Side-chain replacements in a minibinder against a bacterial HEPN protein

The target is a bacterial HEPN domain-containing protein.

Target sequence: MTVDTVKTIAYWRESAAYDLETGQTLLRSKKYPYALFFGHLAIEKLLKALVVRHSGGHAPYSHSLVMLAGKTGLALPEAMIDQLAEFMEFHTEARYPDAKMDFYQKCTREFARGKFKEVKKVYTWLLKKSGI

Starting binder: QERLLRARERIDETGRKLFARAVAKALRAFPDIDADAFLERLGPVRRSFESWFRRQAEAAGGGLSREELAAAYLRALQAVRRLDEEIAAESAAQ

Here is the predicted structure of the unmutated complex.
């Protein structure tokens, strides 16, 4: 593993941790759609760190958590892949709410807290499984 | 009141999970697709499916049979696969 690869992995991992903390802060501040948006970013960046670790190259330019997961070299449970597919909604819908604000209305306290808890469990699982 | 809200929440959760499964399957089947273009176009497809699913489940009194749920999943998968195919065709036409 090259020095540039080690630095790139650390960059993505640290940026992921920063975004997870930001999401947690926004959750406490009741900014539920934005909390979930940052939860998605944290998972995306952690997956990019894992792709770099596996390939030795640059992280792909992609927001697709499912495609990124497929490039990590890890065997994720099917239920977790389904969760990643669900998290991708948080990226697109929180940033560009529809005219009816359907996603913002769905983001109740209970929904957002539950989904952020799922995000943290996936995040922690990825760290433990990968050792990074 | 509260019972009706909980029933609707369970219906919506089921529809959301069926659609997410369809998305996961489609993205794994087409690993070379422009994932960002797919994600930008997914919202209307998801909303259309989730609205249809809620209507079906409510018309059935809140519960769908195993066969009806399987049919709903296949509908979600077809909608998502059509989107993947449209994006792939557009990329090939450049």
């Amino acid at each position: 593993m090259t020095v540039d690869t080690v630095k790139t992995i650390a960059y993505w991992r640290e940026s992921a941790a920063y975004d997870l903390e930001t999401g947690q802060t926004l959750l406490r501040s009741k900014k539920y759609p934005y909390a979930l948006f940052f939860g998605h970013l944290a998972i995306e960046k952690l997956l990019k760190a894992l792709v770099v670790r596996h390939s030795g190259g640059h992280a792909p330019y992609s927001h697709s958590l499912v495609m990124l997961a497929g490039k990590t070299g890890l065997a994720l449970p099917e239920a977790m892949i389904d969760q990643l597919a669900e998290f991708m909604e948080f990226h697109t819908e929180a940033r560009y709410p529809d005219a009816k604000m359907d996603f913002y209305q769905k983001c109740t306290r209970e929904f957002a807290r539950g989904k952020f808890k799922e995000v943290k469990k996936v995040y922690t699982w990825l760290l433990k499984k990968s050792g990074i | 009141q509260e019972r009706l809200l909980r029933a609707r929440e369970r219906i919506d959760e089921t529809g959301r999970k069926l659609f997410a499964r369809a998305v996961a399957k489609a993205l794994r089947a087409f690993p070379d697709i422009d994932a960002d273009a797919f994600l930008e176009r997914l919202g209307p497809v998801r909303r259309s499916f989730e609205s249809w699913f809620r209507r079906q489940a409510e018309a059935a009194g809140g519960g769908l049979s195993r066969e009806e749920l399987a049919a709903a999943y296949l509908r979600a998968l077809q909608a998502v696969r059509r989107l993947d195919e449209e994006i792939a065709a557009e990329s090939a036409a450049q």

Every structure and binding effect here is a computational prediction, presumably a reasonable guess, and none has been measured.

The first step makes the replacement D36F in the starting binder, our initial parent, or best design so far. Asp36, in helix 2, hydrogen-bonds to the backbone of target His63. What is the effect on binding?

Prediction: Negative, and strongly so. No reliable bound arrangement emerges. Phenylalanine cannot make that hydrogen bond, and its ring may crowd the target's loop.

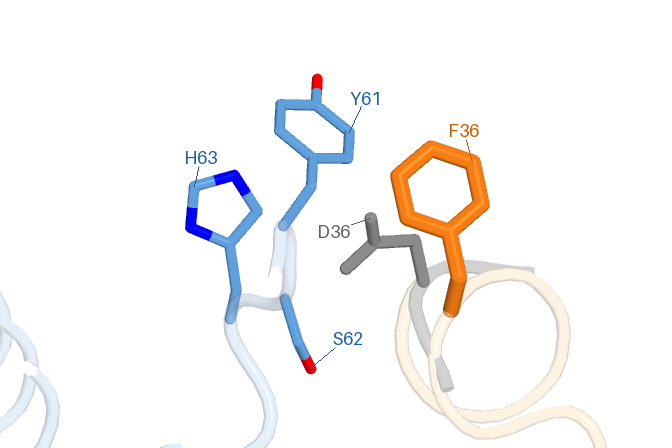
D36F laid onto the parent's pose near target Tyr61, Ser62 and His63, with the old side chain gray, the new one orange and target residues blue. Only one of the repeated predictions is pictured each time, with dashes for its possible hydrogen bonds; only those that persist from model to model count as bonds in the text.

Binder Arg46, in helix 2, rests against target Glu89 and Glu93 and forms salt bridges with both. What does R46K do to binding?

Prediction: It impairs binding severely. Although the charge is preserved, the binder's placement becomes uncertain. Arginine's longer reach and broad guanidinium group probably span the glutamates in a way lysine cannot.

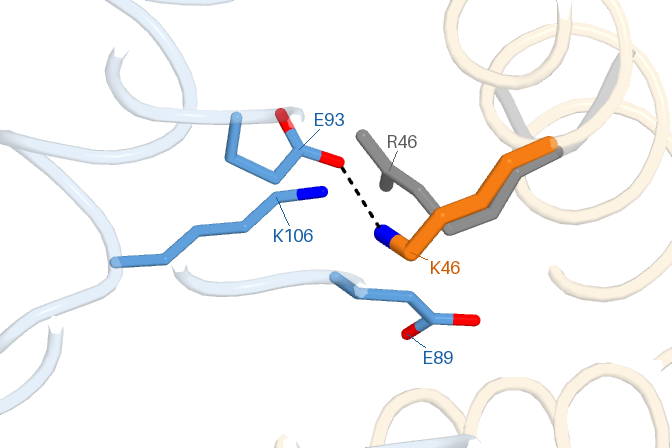
R46K near target Glu89, Glu93 and Lys106.

Binder Arg16, in helix 1, pairs with target Glu86 and lies against Phe111, though the like charges of Lys106 and Lys115 are close. Does R16A give a stronger binder, a weaker one, or no change?

Prediction: A much weaker binder, with no trustworthy docking. The salt bridge and packing apparently outweigh any repulsion from the lysines.

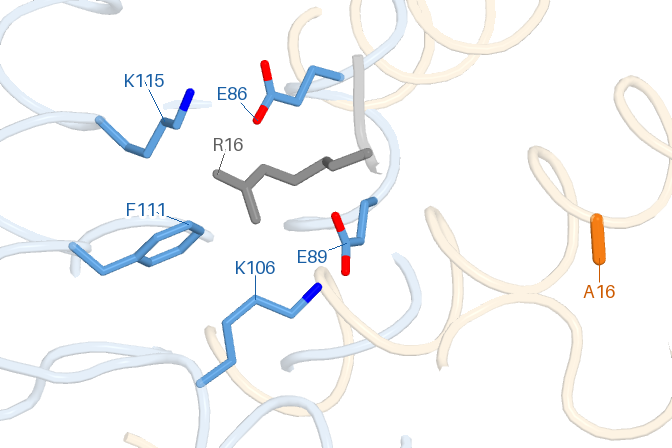
R16A on the parent's pose, near target Glu86, Glu89, Lys106, Phe111 and Lys115.

Now take V23D, L39K and R46E together. Val23, in helix 1, touches target Ala85; Leu39, in helix 2, touches His63, Ser64 and Met88; Arg46 pairs with Glu89 and Glu93. Do they compromise recognition?

Prediction: Yes, badly. The complex is left undefined. Charges replace nonpolar contacts and an acid faces acids, so any of the three could be responsible.

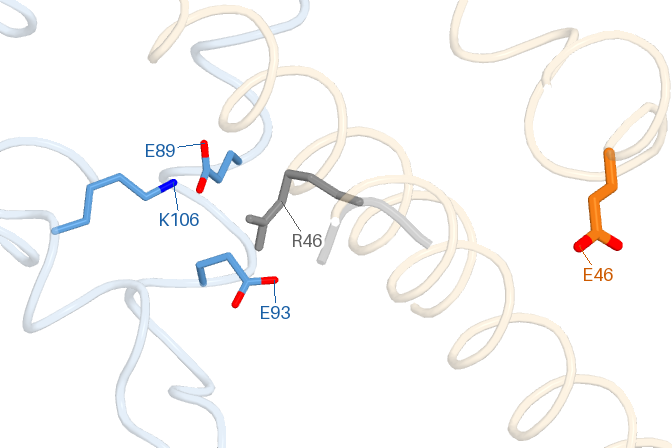
R46E on the parent's pose, near target Glu89, Glu93 and Lys106.

Binder Arg21, in helix 1, leans on target Asp82 and forms a salt bridge with it. Is binding better after R21Y, or not?

Prediction: It is far worse, with no dependable binding mode. Tyrosine offers bulk and a hydroxyl, but the aspartate probably needs a positive partner.

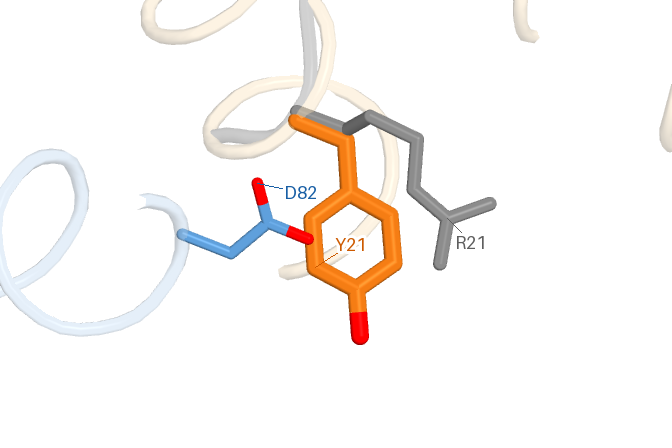
R21Y on the parent's pose, near target Asp82.

Return to binder Arg46 and its salt bridges with target Glu89 and Glu93. What is the effect of R46I?

Prediction: Strongly negative. The binder finds no clear placement. Short, branched and uncharged, isoleucine supports the inference that this site needs both reach and charge.

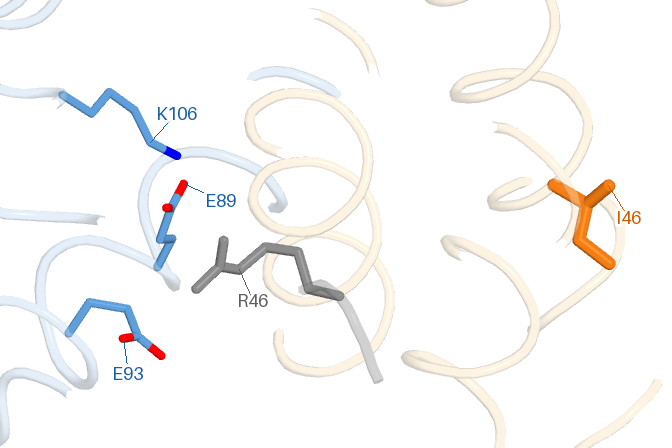
R46I on the parent's pose, near target Glu89, Glu93 and Lys106.

This step combines R21F, D36E and R47V. Arg21 pairs with target Asp82, Asp36 bonds to the His63 backbone, and Arg47, in helix 2, pairs with Glu93 and Asp98. What happens to binding?

Prediction: It is greatly impaired, and no convincing complex forms. Losing both arginines is a plausible cause, so we cannot tell whether the longer acid at 36 is tolerated.

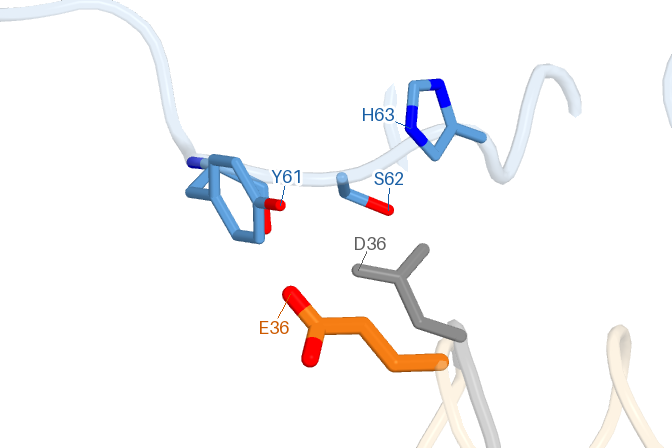
D36E on the parent's pose, near target Tyr61, Ser62 and His63.

Binder Lys25, in helix 1, has no lasting contact with the target. Where does K25R belong: stronger, weaker or unchanged?

Prediction: Stronger. Arg25 makes no lasting contact either, so the interface does not explain the gain. K25R is carried forward in the new parent.

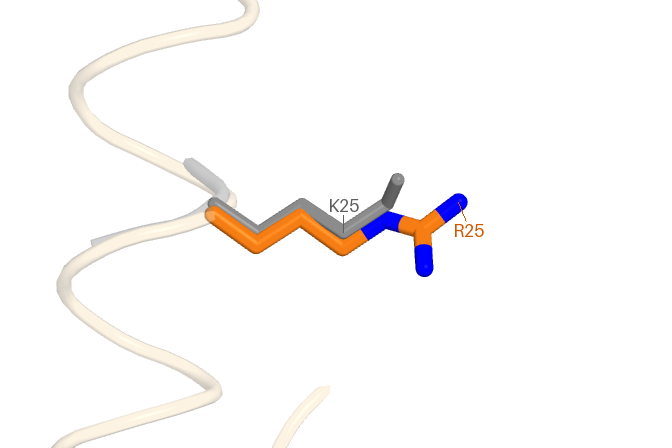
K25R, with no target residue close enough to draw.

Consider E9R, R21P and L39K. Glu9, in helix 1, has no steady partner, Arg21 pairs with target Asp82, and Leu39 touches Ser64 and Met88. Is recognition compromised?

Prediction: Yes, severely, leaving the docking unresolved. Proline removes a salt bridge and may distort helix 1, though the other replacements could contribute.

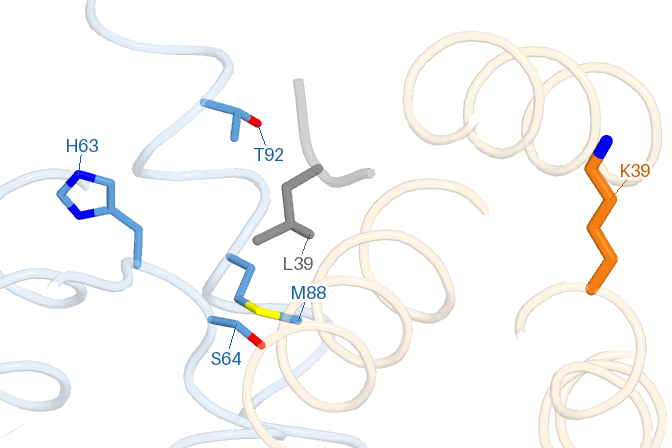
L39K on the parent's pose, near target His63, Ser64, Met88 and Thr92.

Next come L27F, A35I and R47D. Leu27, in helix 1, sits against target Val66 and Met88, and Ala35, in helix 2, against Met67. Arg47 pairs with Glu93 and Asp98 and touches Asp102. Is binding better, or not?

Prediction: It is much worse, without a credible bound structure. The larger nonpolar groups may not fit, and Asp47 would face an acidic patch; these effects cannot be separated.

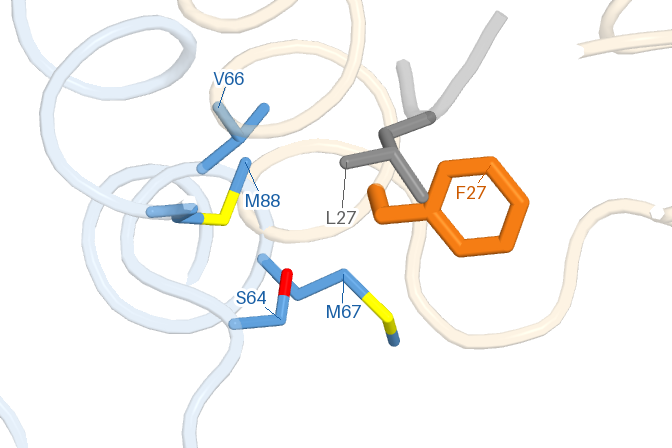
L27F on the parent's pose, near target Ser64, Val66, Met67 and Met88.

Take P31W, D36T and E50D. Pro31, in a binder loop, has no steady contact. Asp36 bonds to target Ser62 and the His63 backbone, while Glu50, in helix 2, pairs with Lys106 near Glu89. What is their effect?

Prediction: Heavily negative. The binder's position is again uncertain. An altered loop, lost hydrogen bonds or a shorter reach toward the lysine could each matter.

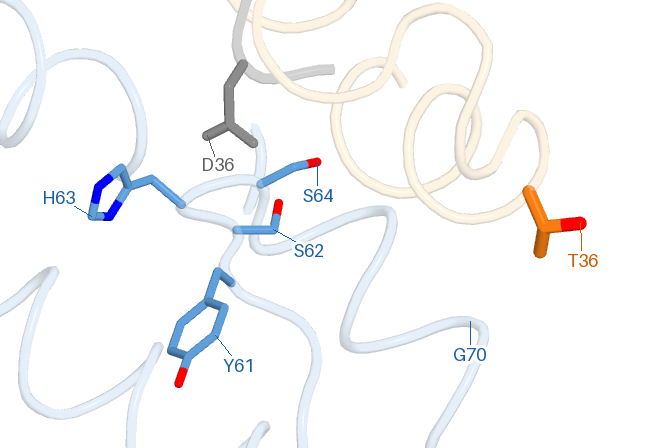
D36T on the parent's pose, near target Tyr61, Ser62, His63, Ser64 and Gly70.

Binder Glu40, in helix 2, makes no persistent contact with the target. What does E40R do to binding?

Prediction: It enhances binding, and E40R joins the parent. Arg40 also lacks a persistent partner. A more positive binder may suit this acidic surface, but no direct contact accounts for the result.

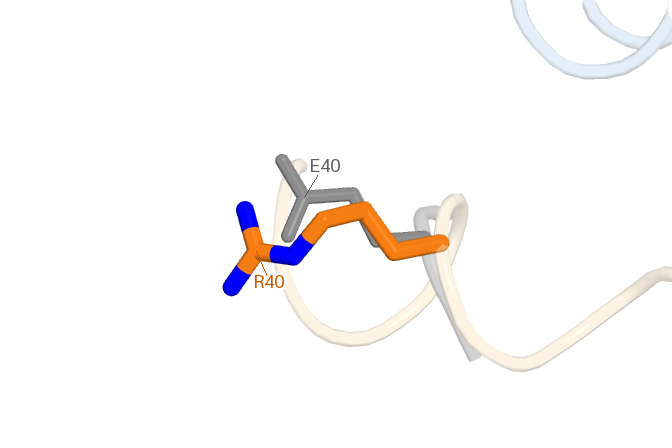
E40R, with no target residue close enough to draw.

Now try A20Y, D36Q and R47D. Ala20, in helix 1, sits against target Ala85 and Glu86. In this parent Asp36 only brushes Tyr61 and His63, and Arg47 pairs with Glu93 and Asp102. Stronger, weaker or no change?

Prediction: Far weaker. Tyr20 keeps the alanine's neighbours and adds a hydrogen bond to target Glu89, while Gln36 grazes Tyr96. However, Asp47 meets the like charge of Asp102, and binder Arg46 no longer lies against Glu89. Disrupted arginine contacts may outweigh what tyrosine adds.

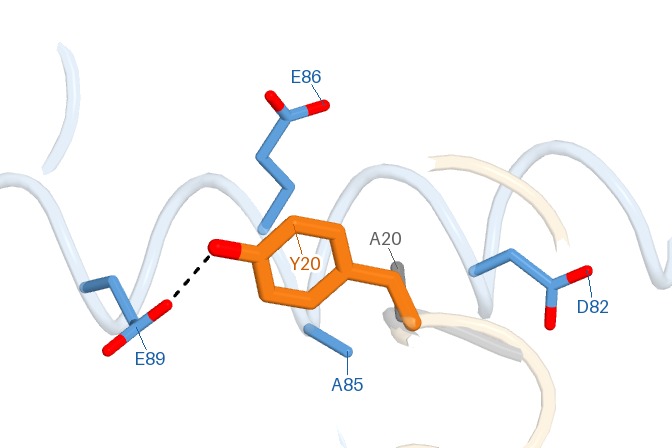
A20Y near target Asp82, Ala85, Glu86 and Glu89.

This step joins R28H, P31L and G43N. Arg28, in helix 1, pairs with target Glu78. Pro31 skims Met67, and Gly43, in helix 2, skims Glu93. Does recognition suffer?

Prediction: Yes, greatly, and no reliable complex remains. Histidine is short and mostly neutral, a poor substitute in a salt bridge, but changing the loop or adding bulk at 43 could also hurt.

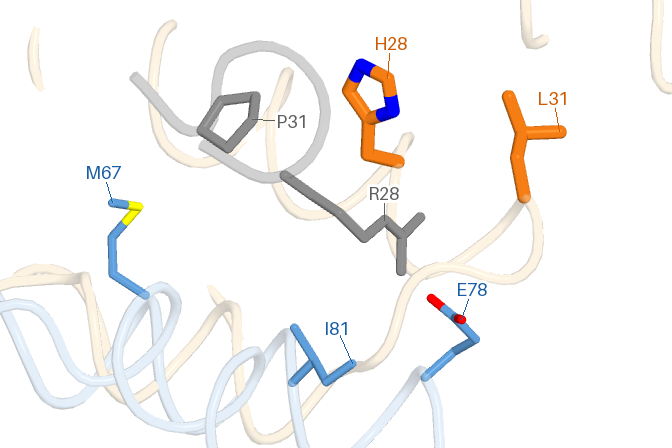
R28H and P31L on the parent's pose, near target Met67, Glu78 and Ile81.

Binder Leu39 rests on target Ser64 and Met88. Is binding better after L39S alone?

Prediction: Not better; about unchanged, so the parent stays. Ser39 only grazes target Met88 and Thr92, but binder Asp36 regains its bond to Ser62, and Arg47 its salt bridge with Asp98. These may offset the lost packing, and leucine appears dispensable.

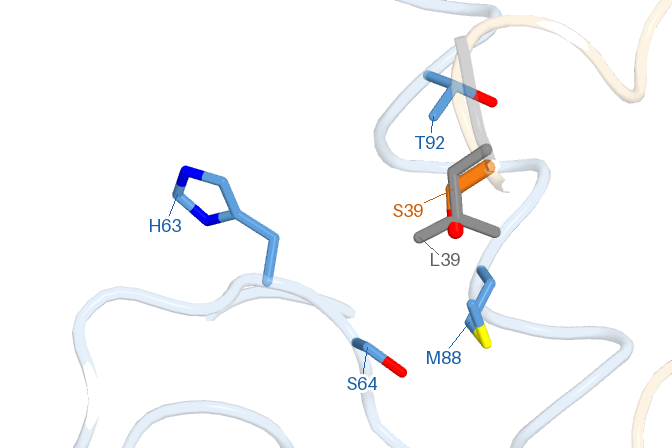
L39S near target His63, Ser64, Met88 and Thr92.

Consider R28V, R46N and E50D, at binder residues that pair with target Glu78, Glu89 and Lys106 respectively. What is the effect?

Prediction: Sharply negative, with no well-defined docking. Each salt-bridging residue is shortened or neutralized. Earlier steps make Arg46 a suspect, without clearing the others.

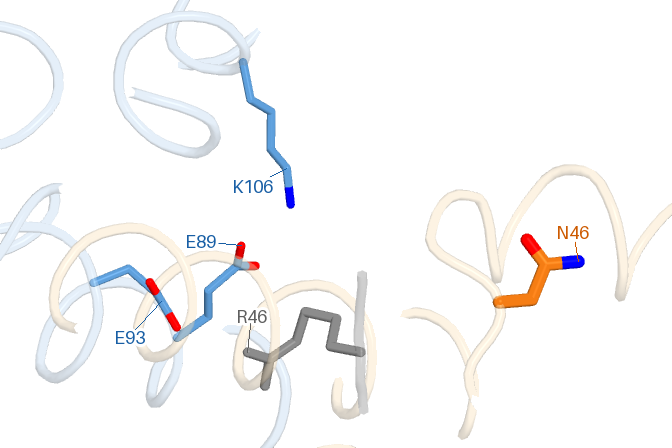
R46N on the parent's pose, near target Glu89, Glu93 and Lys106.

Binder Ala24, in helix 1, lightly touches target Val66, Ile81, Asp82 and Ala85. What does A24K do to binding?

Prediction: It impairs binding greatly. Yet Lys24 forms salt bridges with target Glu78 and Asp82 and lies along Ile81. Elsewhere, binder Leu39 shifts from Ser64 to His63 and Thr92, and Arg47 loses its salt bridge with Asp102. The contacts do not clearly explain the loss; perhaps a long side chain in this tight spot displaces the binder.

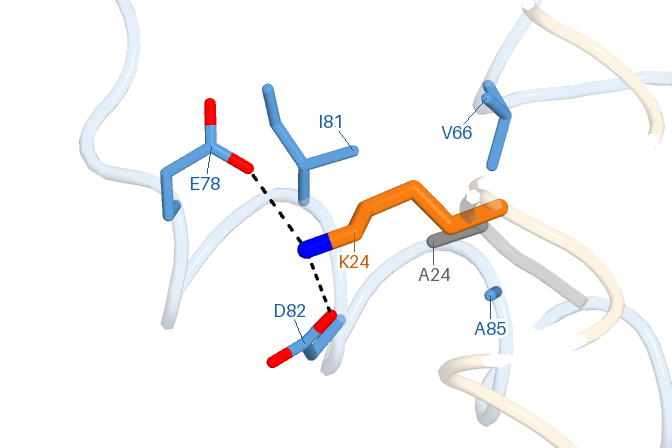
A24K near target Val66, Glu78, Ile81, Asp82 and Ala85.

Take R3E, A35D and L42I. Arg3, in helix 1, and Leu42, in helix 2, have no steady contacts, while Ala35 brushes target Ser64 and Met67. Is this binder stronger, weaker or the same?

Prediction: Stronger, and all three enter the parent. Asp35 hydrogen-bonds to target Ser62 and the His63 backbone, Ile42 grazes Thr92, and Glu3 remains without a partner. Binder Phe38 now meets Met88, as Leu39 moves to His63 and Thr92. A carboxylate suits the loop's hydrogen-bond donors and may help, although no variant isolates it.

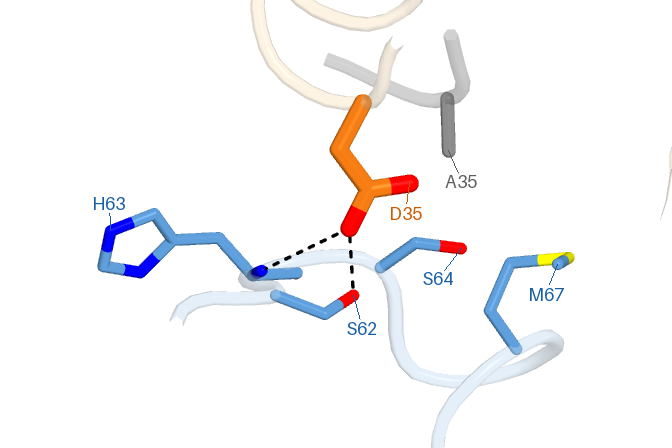
A35D near target Ser62, His63, Ser64 and Met67.

Now combine L39S, E50R and S91Q. Leu39 touches target His63 and Thr92, Glu50 pairs with Lys106 but lies near Glu89, and Ser91, in helix 3, has no steady contact. Is recognition compromised?

Prediction: No, it improves, and all three are kept. Arg50 pairs with target Glu89, at the cost of sitting near Lys106. Ser39 meets Tyr96, Ile42 settles onto Thr92, and Gln91 has no steady partner, while Asp35 loses its bond to Ser62. Turning repulsion from Glu89 into attraction is a plausible explanation, but the gain belongs to the set.

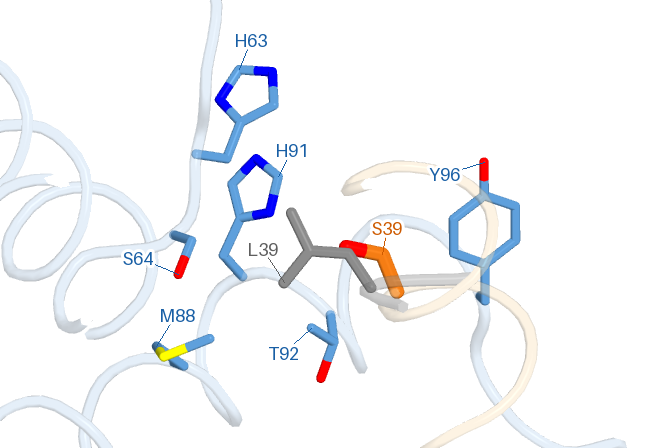
L39S near target His63, Ser64, Met88, His91, Thr92 and Tyr96.

This design is the best overall, predicted to bind far better than the start, with a confidently modelled interface. It carries R3E, K25R, A35D, L39S, E40R, L42I, E50R and S91Q.

Final binder: QEELLRARERIDETGRKLFARAVARALRAFPDIDDDAFSRRIGPVRRSFRSWFRRQAEAAGGGLSREELAAAYLRALQAVRRLDEEIAAEQAAQ

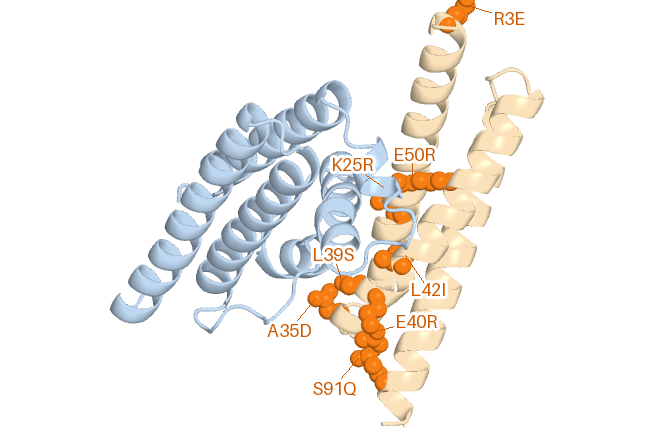
The final complex, with the target pale blue, the binder pale orange and side chains that differ from the start as orange spheres.

What, then, does this target want? The predictions chiefly favor arginines facing its acidic residues. On binder helix 1, Arg16 meets Glu86, Arg21 meets Asp82, Arg28 meets Glu78, and Arg25, initially unpartnered, now reaches Glu78 and Asp82. On helix 2, Arg46 meets Glu93 and Glu89, Arg47 meets Glu93 and Asp98, and Arg50 meets Glu89. Single replacements give the firmest evidence for keeping arginine at 16, 21 and 46.

The favored design keeps compact nonpolar side chains at binder positions 20, 23 and 24, against target Ala85 and Ile81. Leu27, Phe38 and Ile42 cover target Val66, Met88 and Thr92. Polar groups face the target's loops: Asp35 bonds to the His63 backbone, Asp36 engages Arg95 and Tyr96, and Ser39 and Arg40 rest against Tyr96.

The predictions argue against lysine at 46, phenylalanine at 36 and lysine at 24, even though the last adds salt bridges. Less directly, from combined replacements, they discourage acids at 46 or 47, lysine at 39 and proline within helix 1.